Nanobody edits against an MmcQ-like protein

The target is an MmcQ-like protein from Pedobacter.

Target sequence: MITAAWIESVCLDFEGVTEHPHFDKKAFKFKNRIFATLDFERGKLSIKLSEIDQSVFCDFQPEKIYRANGAWGKQGWTIFAFNTLKSAMLIDALTLGYVMISQNKNKLS

Starting nanobody binder, numbered sequentially along the chain: QVQLQESGGGLVQAGGSLRLSCAASGSIGGIYFTGWYRQAPGKQREFVAISTMFRDYYAGSVKGRFTISRDNAKNTVYLQMNSLEPEDTAVYYCNVMLGIRRYWGQGTQVTVSA

This is the structural model for those sequences.
């Protein structure tokens, strides 16, 4: 069974990731850029993925993994209904999201 | 710095087979993630097959015809492509993650003639 605490520990194990409150959700940031948000009460994890990586997970389980609405989905935001998903797949998805955000050119201060 | 060596692309008749290879050079740990992506002229790049330490993922258009595999001792990933069709014509890109770093290949052309 996947818990919110477990998701938090996976995210915080990535180098340079910090956790921040965001209304009723938690945001995970790398260098001031959000790459994942956890909606604990709804059992949803949103991860920013490249368009091509987004397609991998959405095709795999479209009823549990889907693009966010509108422009957010086009920017790579992908929603995972994590309560029914395997932990290994969530590690895959979170890792790909982290790798993408960590390798972007970034001059935010 | 890690370098990726792609090989195995080329020209093949419809119904034929090719095997693509992507080898990572340098002193590295095991491959966590690898994948093959392709881009045909005038189309967006799409995933073909992804392999992690836990599972394999295939695009619907290639499932049953293509097989991704890996040799962790050689840090090499393969894409076996069977029953090739003209619609498989594209530049195929290797992507690997070594440790926490992700690298892309330069691409190899696959051309399937009718």
């Amino acid at each position: 069974m996947i818990t919110a605490a477990w998701i938090e520990s996976v995210c915080l194990d990535f180098e340079g990731v910090t956790e921040h409150p965001h209304f009723d959700k938690k945001a995970f940031k790398f260098k001031n850029r959000i790459f994942a948000t956890l909606d604990f009460e709804r059992g949803k994890l949103s991860i920013k993925l490249s368009e091509i990586d987004q397609s991998v997970f959405c095709d795999f389980q479209p009823e549990k993994i889907y693009r966010a609405n509108g422009a957010w989905g086009k920017q790579g935001w992908t929603i995972f209904a994590f309560n029914t998903l395997k932990s290994a797949m969530l590690i895959d998805a979170l890792t790909l999201g982290y790798v993408m955000i960590s390798q972007n050119k970034n001059k935010l201060s | 710095q890690v370098q990726l060596q792609e090989s195995g692309g080329g020209l093949v008749q419809a119904g034929g087979s090719l095997r693509l290879s992507c080898a990572a050079s340098g002193s590295i740990g095991g491959i966590y993630f690898t994948g093959w992506y392709r881009q045909a002229p005038g189309k967006q790049r799409e995933f073909v097959a992804i392999s992690t330490m836990f599972r394999d993922y295939y695009a619907g258009s290639v499932k049953g015809r293509f097989t991704i595999s890996r040799d962790n001792a050689k840090n090499t990933v393969y894409l076996q492509m069977n029953s090739l069709e003209p619609e498989d014509t594209a530049v195929y890109y290797c992507n690997v993650m070594l440790g926490i770093r992700r690298y892309w290949g330069q691409g190899t052309q696959v051309t399937v003639s009718a």

All structures and outcomes here are computed predictions about the binding interface, not measurements.

In trial 1, what do Y32V and Y57L do? Binder Tyr32, in CDR1, touches target Thr95. Binder Tyr57, in CDR2, lies against target Val56, Phe57, Phe60 and Met89. Both hydrogen-bond to target Asp92.

Prediction: The variant ranks far worse than the start, with no reliable placement. Neither replacement offers a ring or a hydroxyl, which may explain the loss.

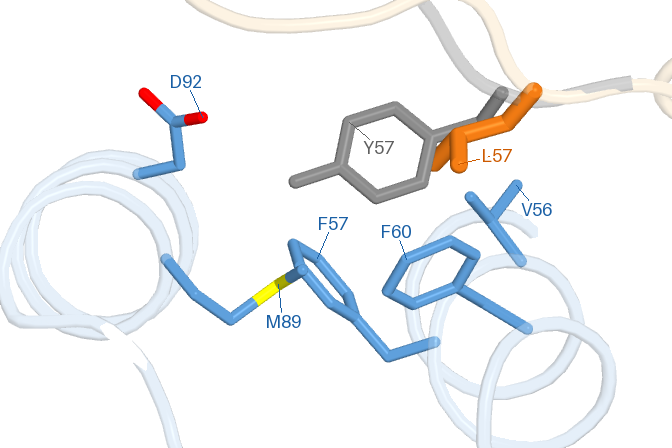
Y57L beside target Val56, Phe57, Phe60, Met89 and Asp92, with the old side chain gray, the new one orange and target residues blue. In every panel, a dashed line is a polar contact in that particular model; the description keeps to bonds found in a majority of the models.

Trial 2 pairs Y57R with R102E, where binder Arg102, in CDR3, forms a salt bridge with target Asp53 and touches Val99. What follows?

Prediction: Predicted binding is much weaker and the pose uncertain. Glutamate could repel target Asp53, while arginine brings charge to a largely hydrophobic patch.

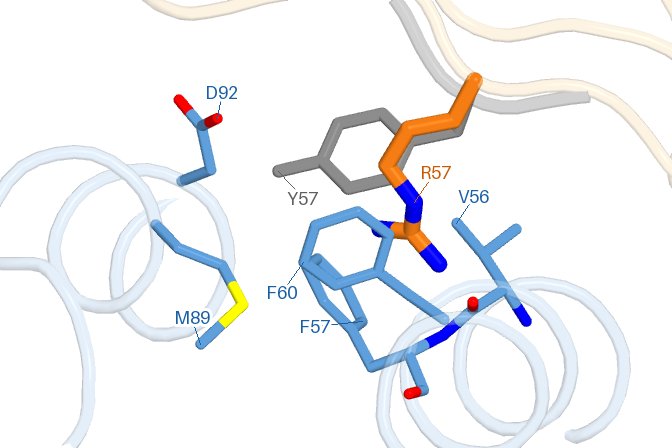
Y57R overlaid on the earlier pose, near target Phe57, Phe60 and Asp92.

What about Y32I alone in trial 3, replacing the tyrosine that meets target Asp92 and Thr95?

Prediction: It ranks about the same, so the start remains the running best. Binder Ile32 makes no lasting contact, but binder Phe33 gains target Thr95 and binder Ile100 gains a backbone hydrogen bond to target Gln103, perhaps compensating.

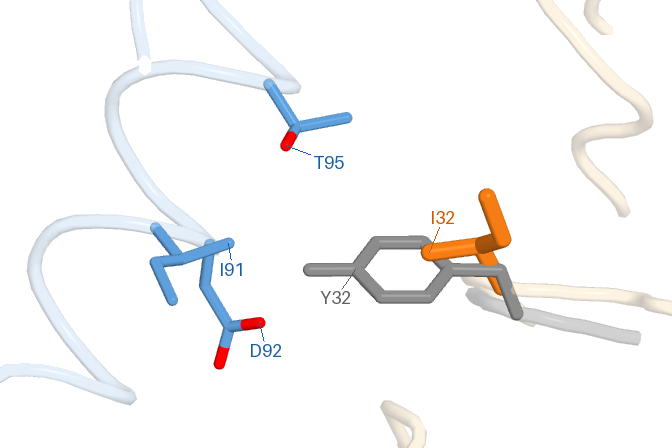
Y32I near target Ile91, Asp92 and Thr95.

Trial 4 tries Y32H and R102H, at the binder's partners for target Asp92 and Asp53 respectively. How do histidines fare?

Prediction: They underperform badly in silico, leaving the pose unresolved. Since position 32 tolerated isoleucine, suspicion falls on replacing the binder's Arg102 with a shorter, mostly neutral residue.

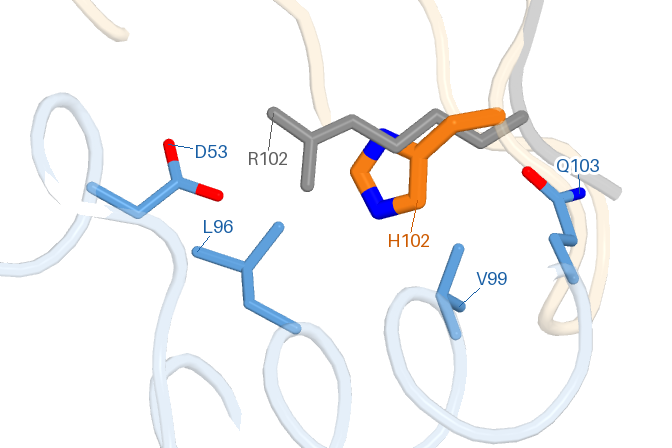
R102H overlaid on the earlier pose, near target Asp53, Leu96 and Val99.

In trial 5, F33W enlarges the binder ring touching target Leu96, while Y57L replaces the one beside target Phe60. What results?

Prediction: Affinity is expected to fall sharply, and no dependable pose emerges. Leucine probably covers the patch poorly; tryptophan's share is unknown.

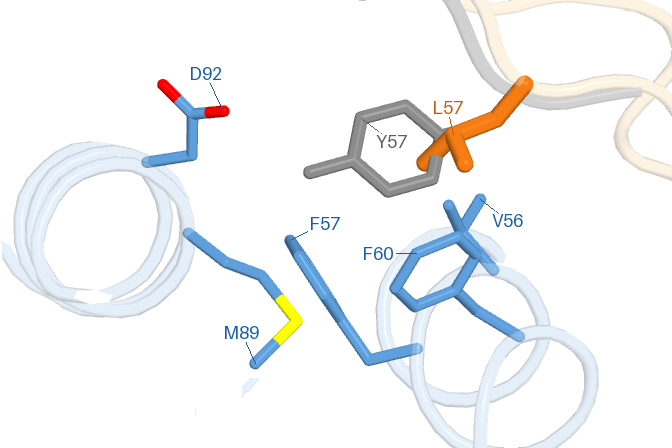
Y57L overlaid on the earlier pose, near target Val56, Phe60 and Met89.

Trial 6 makes only Y57W, at the tyrosine bridging the target's hydrophobic patch and Asp92. How does a larger ring do?

Prediction: It ranks far worse, without a trustworthy pose. This isolates binder position 57: aromatic character is insufficient, and tyrosine's shape and hydroxyl placement likely matter.

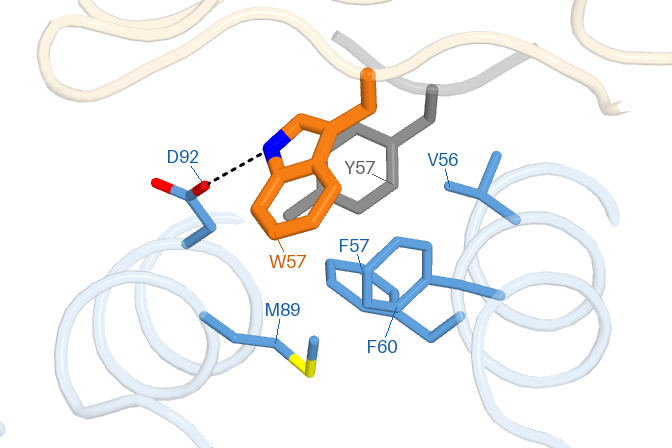
Y57W near target Phe57, Phe60 and Asp92.

What happens in trial 7, when Y32T and Y57S replace both tyrosines bonded to target Asp92?

Prediction: Modelled binding is far weaker and the placement doubtful. The hydroxyls survive, but on side chains probably too short to reach.

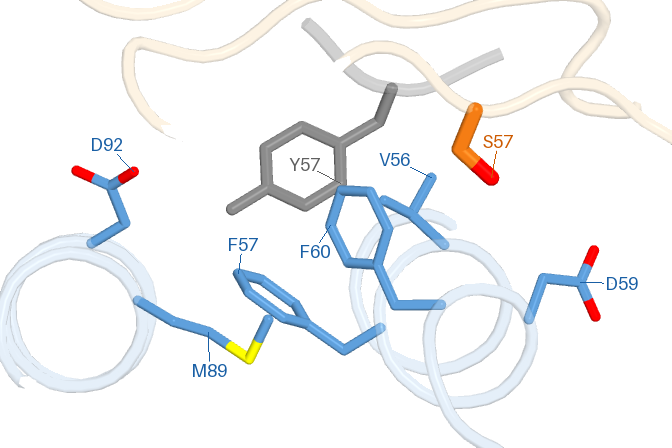
Y57S near target Val56, Phe60 and Asp92.

Trial 8 combines T52N and M97Y. Binder Thr52, in CDR2, hydrogen-bonds to target Asp92, and binder Met97, in CDR3, touches target Val99. What is the effect?

Prediction: The pair ranks worse, with no convincing pose. Altered hydrogen-bond geometry or crowding by the ring could be responsible.

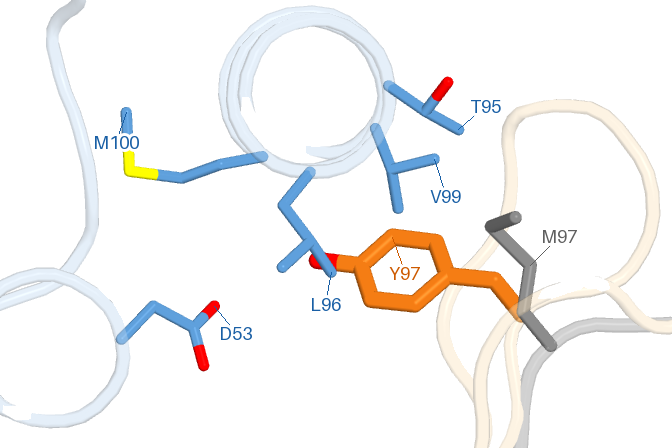
M97Y overlaid on the earlier pose, near target Leu96 and Val99.

In trial 9, F33I and Y57I replace binder rings lying against target Leu96 and Phe60 respectively. How does isoleucine compare?

Prediction: It greatly underperforms in silico, and the pose is unsettled. Hydrophobicity alone apparently cannot reproduce those flat surfaces and the tyrosine's hydrogen bond.

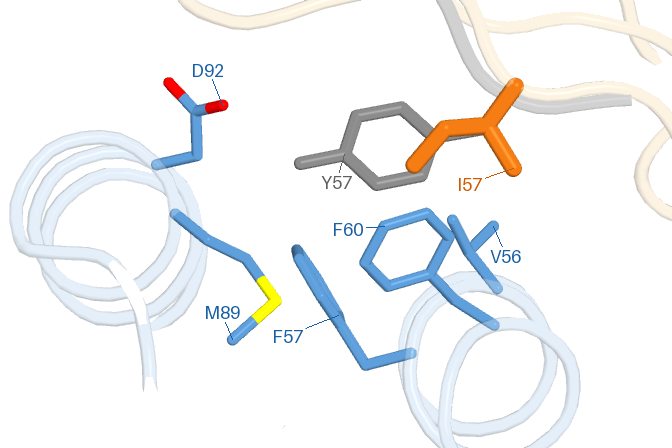
Y57I overlaid on the earlier pose, near target Phe57, Phe60 and Met89.

Trial 10 tries Y57R and R102Y, exchanging the binder's tyrosine at target Asp92 and arginine at target Asp53. What does the swap do?

Prediction: It is expected to reduce affinity greatly, and placement is unreliable. Tyrosine cannot form the salt bridge, and arginine likely fits the hydrophobic patch poorly.

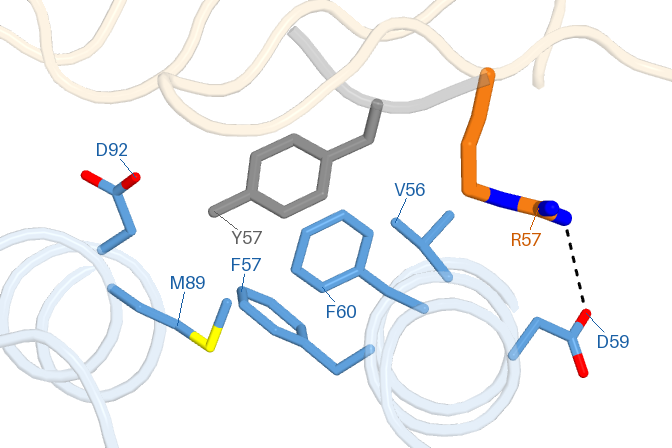
Y57R near target Asp59, Phe60 and Asp92.

What do F54G and Y57T do in trial 11, replacing CDR2 rings that touch target Ala88 and the patch around Phe60?

Prediction: The design ranks far worse and lacks a credible pose, plausibly because much of the loop's contact surface is gone.

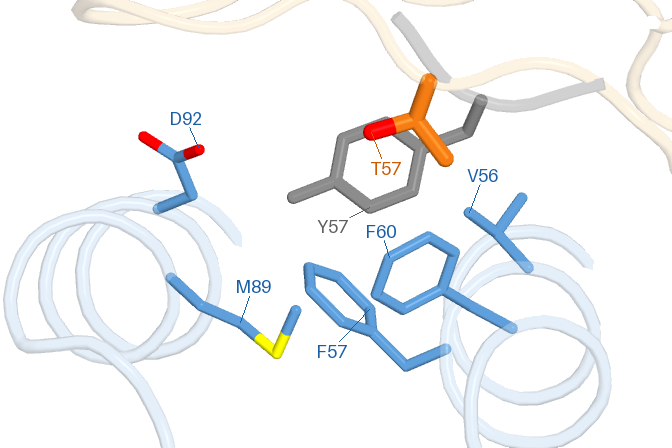
Y57T near target Val56, Phe60 and Met89.

Trial 12 makes I100T and R101Q in CDR3. Binder Ile100 grazes target Val99 and Gln103, and binder Arg101 grazes Gln103. What changes?

Prediction: The pair outperforms the start in silico and becomes the running best. Binder Thr100 makes a backbone hydrogen bond to target Gln103, Gln101 stays marginal, and Tyr32 adds a bond to the backbone of target Asp92. Smaller residues may let the loop settle closer.

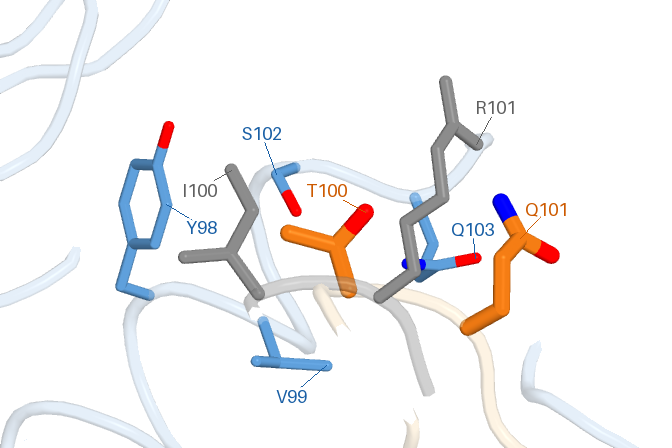
I100T and R101Q near target Tyr98, Val99, Ser102 and Gln103.

In trial 13, R55K and Y57K replace binder residues that both touch target Phe60, the tyrosine also bonding to Asp92. How do lysines do?

Prediction: Computed binding is much weaker than for the running best, with no clear pose. A charge able to pair with aspartate seems a poor substitute for the ring.

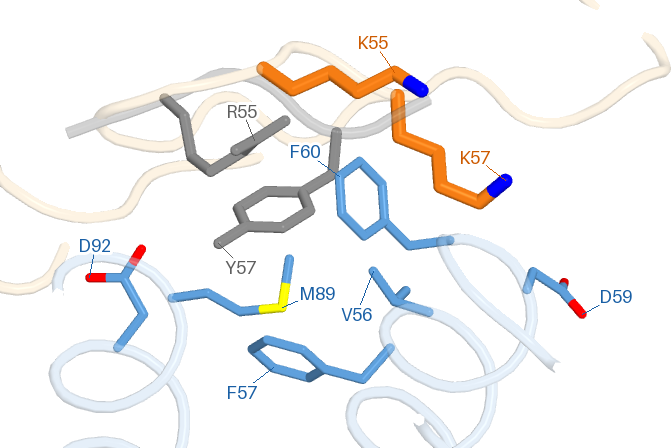
R55K and Y57K near target Phe60, Met89 and Asp92.

Trial 14 makes T52S and F54Y. Binder Thr52 touches and hydrogen-bonds to target Asp92, while binder Phe54 meets target Ala88 and Ile91. What follows?

Prediction: This ranks better, and both edits are kept. Binder Ser52 retains the bond and Tyr54 the Ala88 contact. Binder Phe33 gains target Thr95, while Tyr32 loses its backbone bond. These contacts do not clearly explain the gain.

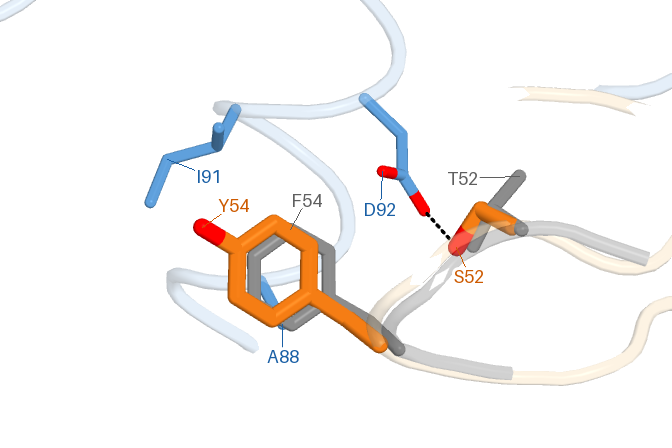
T52S and F54Y near target Ala88, Ile91 and Asp92.

In trial 15, Y57F removes the hydroxyl bonded to target Asp92, and A59Y enlarges a binder residue brushing target Asp59. What results?

Prediction: Predicted binding is weaker. The new phenylalanine keeps target Val56 and Phe60 but loses Phe57, Met89 and Asp92, while binder Tyr59 stays peripheral and Phe33 and Tyr54 change partners. The hydroxyl probably helps position the ring.

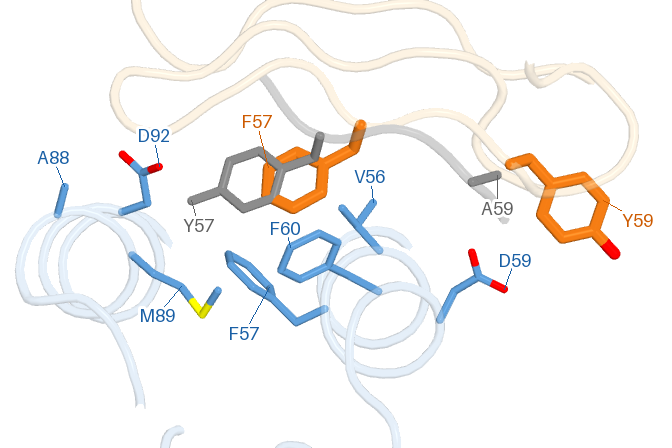
Y57F and A59Y near target Val56, Asp59, Phe60 and Asp92.

What about R55A and A59V in trial 16, where binder Arg55 rests against target Phe60 and Ala59 skims target Asp59?

Prediction: The variant underperforms the running best in silico. Neither new residue holds a contact, and binder Phe47 loses target Ser55. Alanine is likely too short to reach target Phe60.

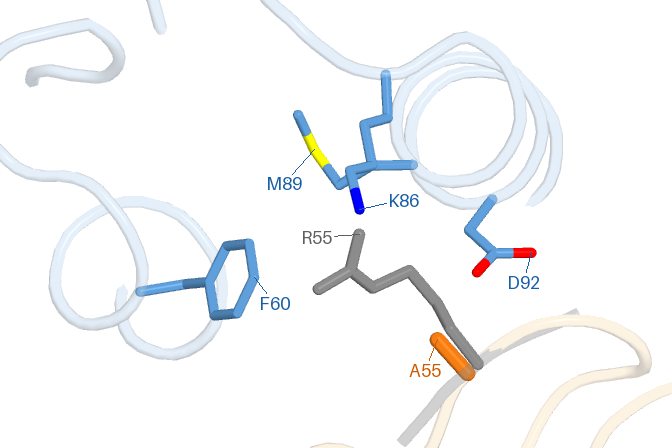
R55A near target Phe60, Lys86 and Met89.

Trial 17 makes M97V, shortening a binder side chain that touches target Leu96 and Val99. How does it fare?

Prediction: It is expected to enhance affinity and is carried forward. Valine keeps only target Val99, while binder Thr100 gains target Ser102. A compact residue may seat CDR3 better.

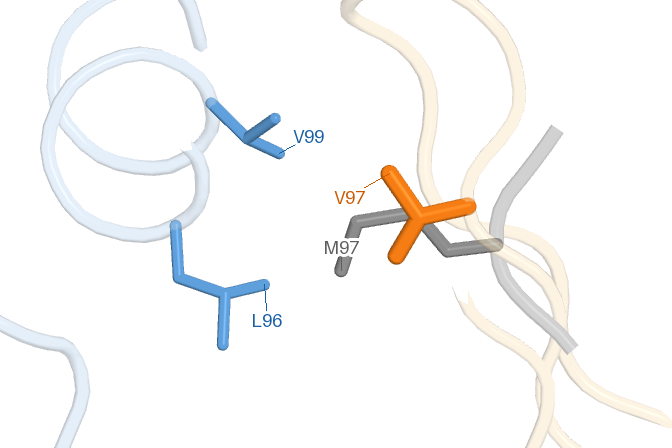
M97V near target Leu96 and Val99.

Trial 18 tries S52K and T100Y. Binder Ser52 bonds to target Asp92, while Thr100 touches target Tyr98 and Ser102 and has a backbone bond to Gln103. What happens?

Prediction: The design ranks worse, and the pose shifts. Binder Tyr100 meets target Phe14, Thr95, Tyr98 and Val99, but Lys52 hardly reaches target Asp92, and binder Tyr32 and Tyr57 lose their bonds to it. The added bulk probably displaces that network.

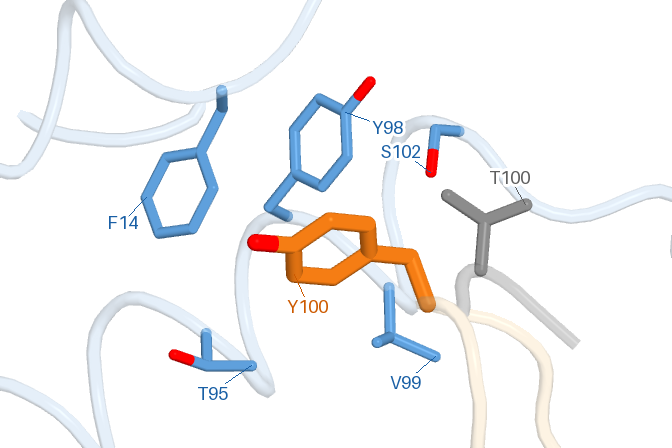
T100Y near target Phe14, Thr95, Tyr98 and Val99.

In trial 19, T34V changes a CDR1 residue with no stable target contact, and R55M replaces the binder arginine against target Phe60 and Met89. What is the effect?

Prediction: Modelled binding is stronger, and both edits stay. Binder Met55 keeps those contacts and adds target Ala88, suggesting that a long, uncharged chain suits this patch. Binder Val34 remains out of contact but could contribute indirectly.

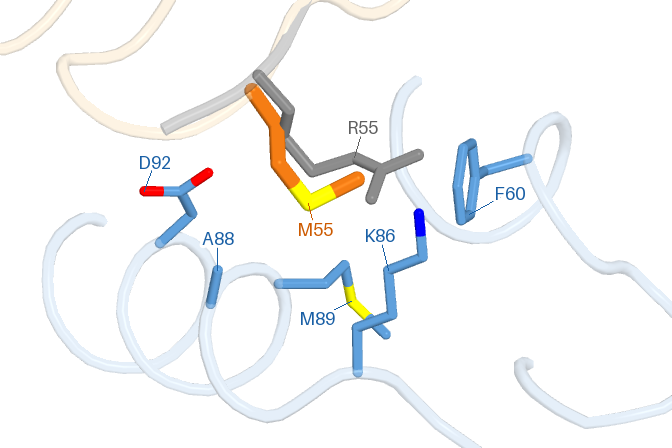
R55M near target Phe60, Ala88 and Met89.

The overall best carries T34V, T52S, F54Y, R55M, M97V, I100T and R101Q. It ranks far better than the start, with a confidently predicted interface.

Final sequence: QVQLQESGGGLVQAGGSLRLSCAASGSIGGIYFVGWYRQAPGKQREFVAISSMYMDYYAGSVKGRFTISRDNAKNTVYLQMNSLEPEDTAVYYCNVVLGTQRYWGQGTQVTVSA

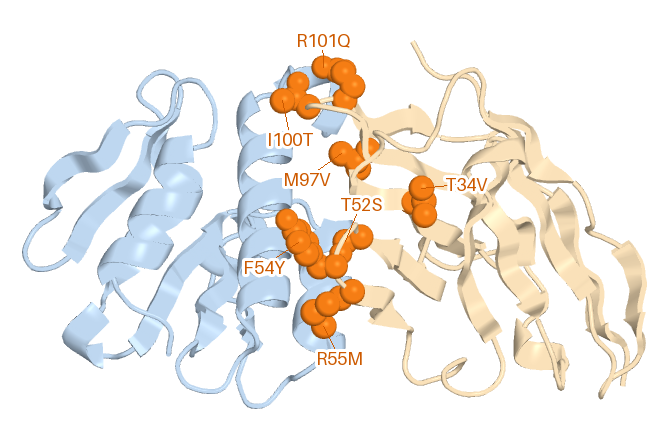
The final complex, with the target pale blue, the binder pale orange and side chains that differ from the start as orange spheres.

Above all, the predictions favor tyrosine at binder position 57, covering target Val56, Phe57, Phe60 and Met89 while bonding to Asp92. Every variant replacing it ranked worse. They also favor a small hydroxyl residue at binder 52 for target Asp92, a long hydrophobic chain at 55, and compact residues at 97 and 100 against the target's Tyr98 to Gln103 stretch. Binder Tyr32 is more negotiable.

The favored design retains binder Arg102 opposite target Asp53 and aromatics at 33 and 54, though none was tested alone, with framework Tyr37, Phe47 and Trp104 covering target Ile52 and Val56. The paired trials argue, tentatively, against removing that salt bridge, truncating binder position 55, or adding bulk at 52, 97 and 100.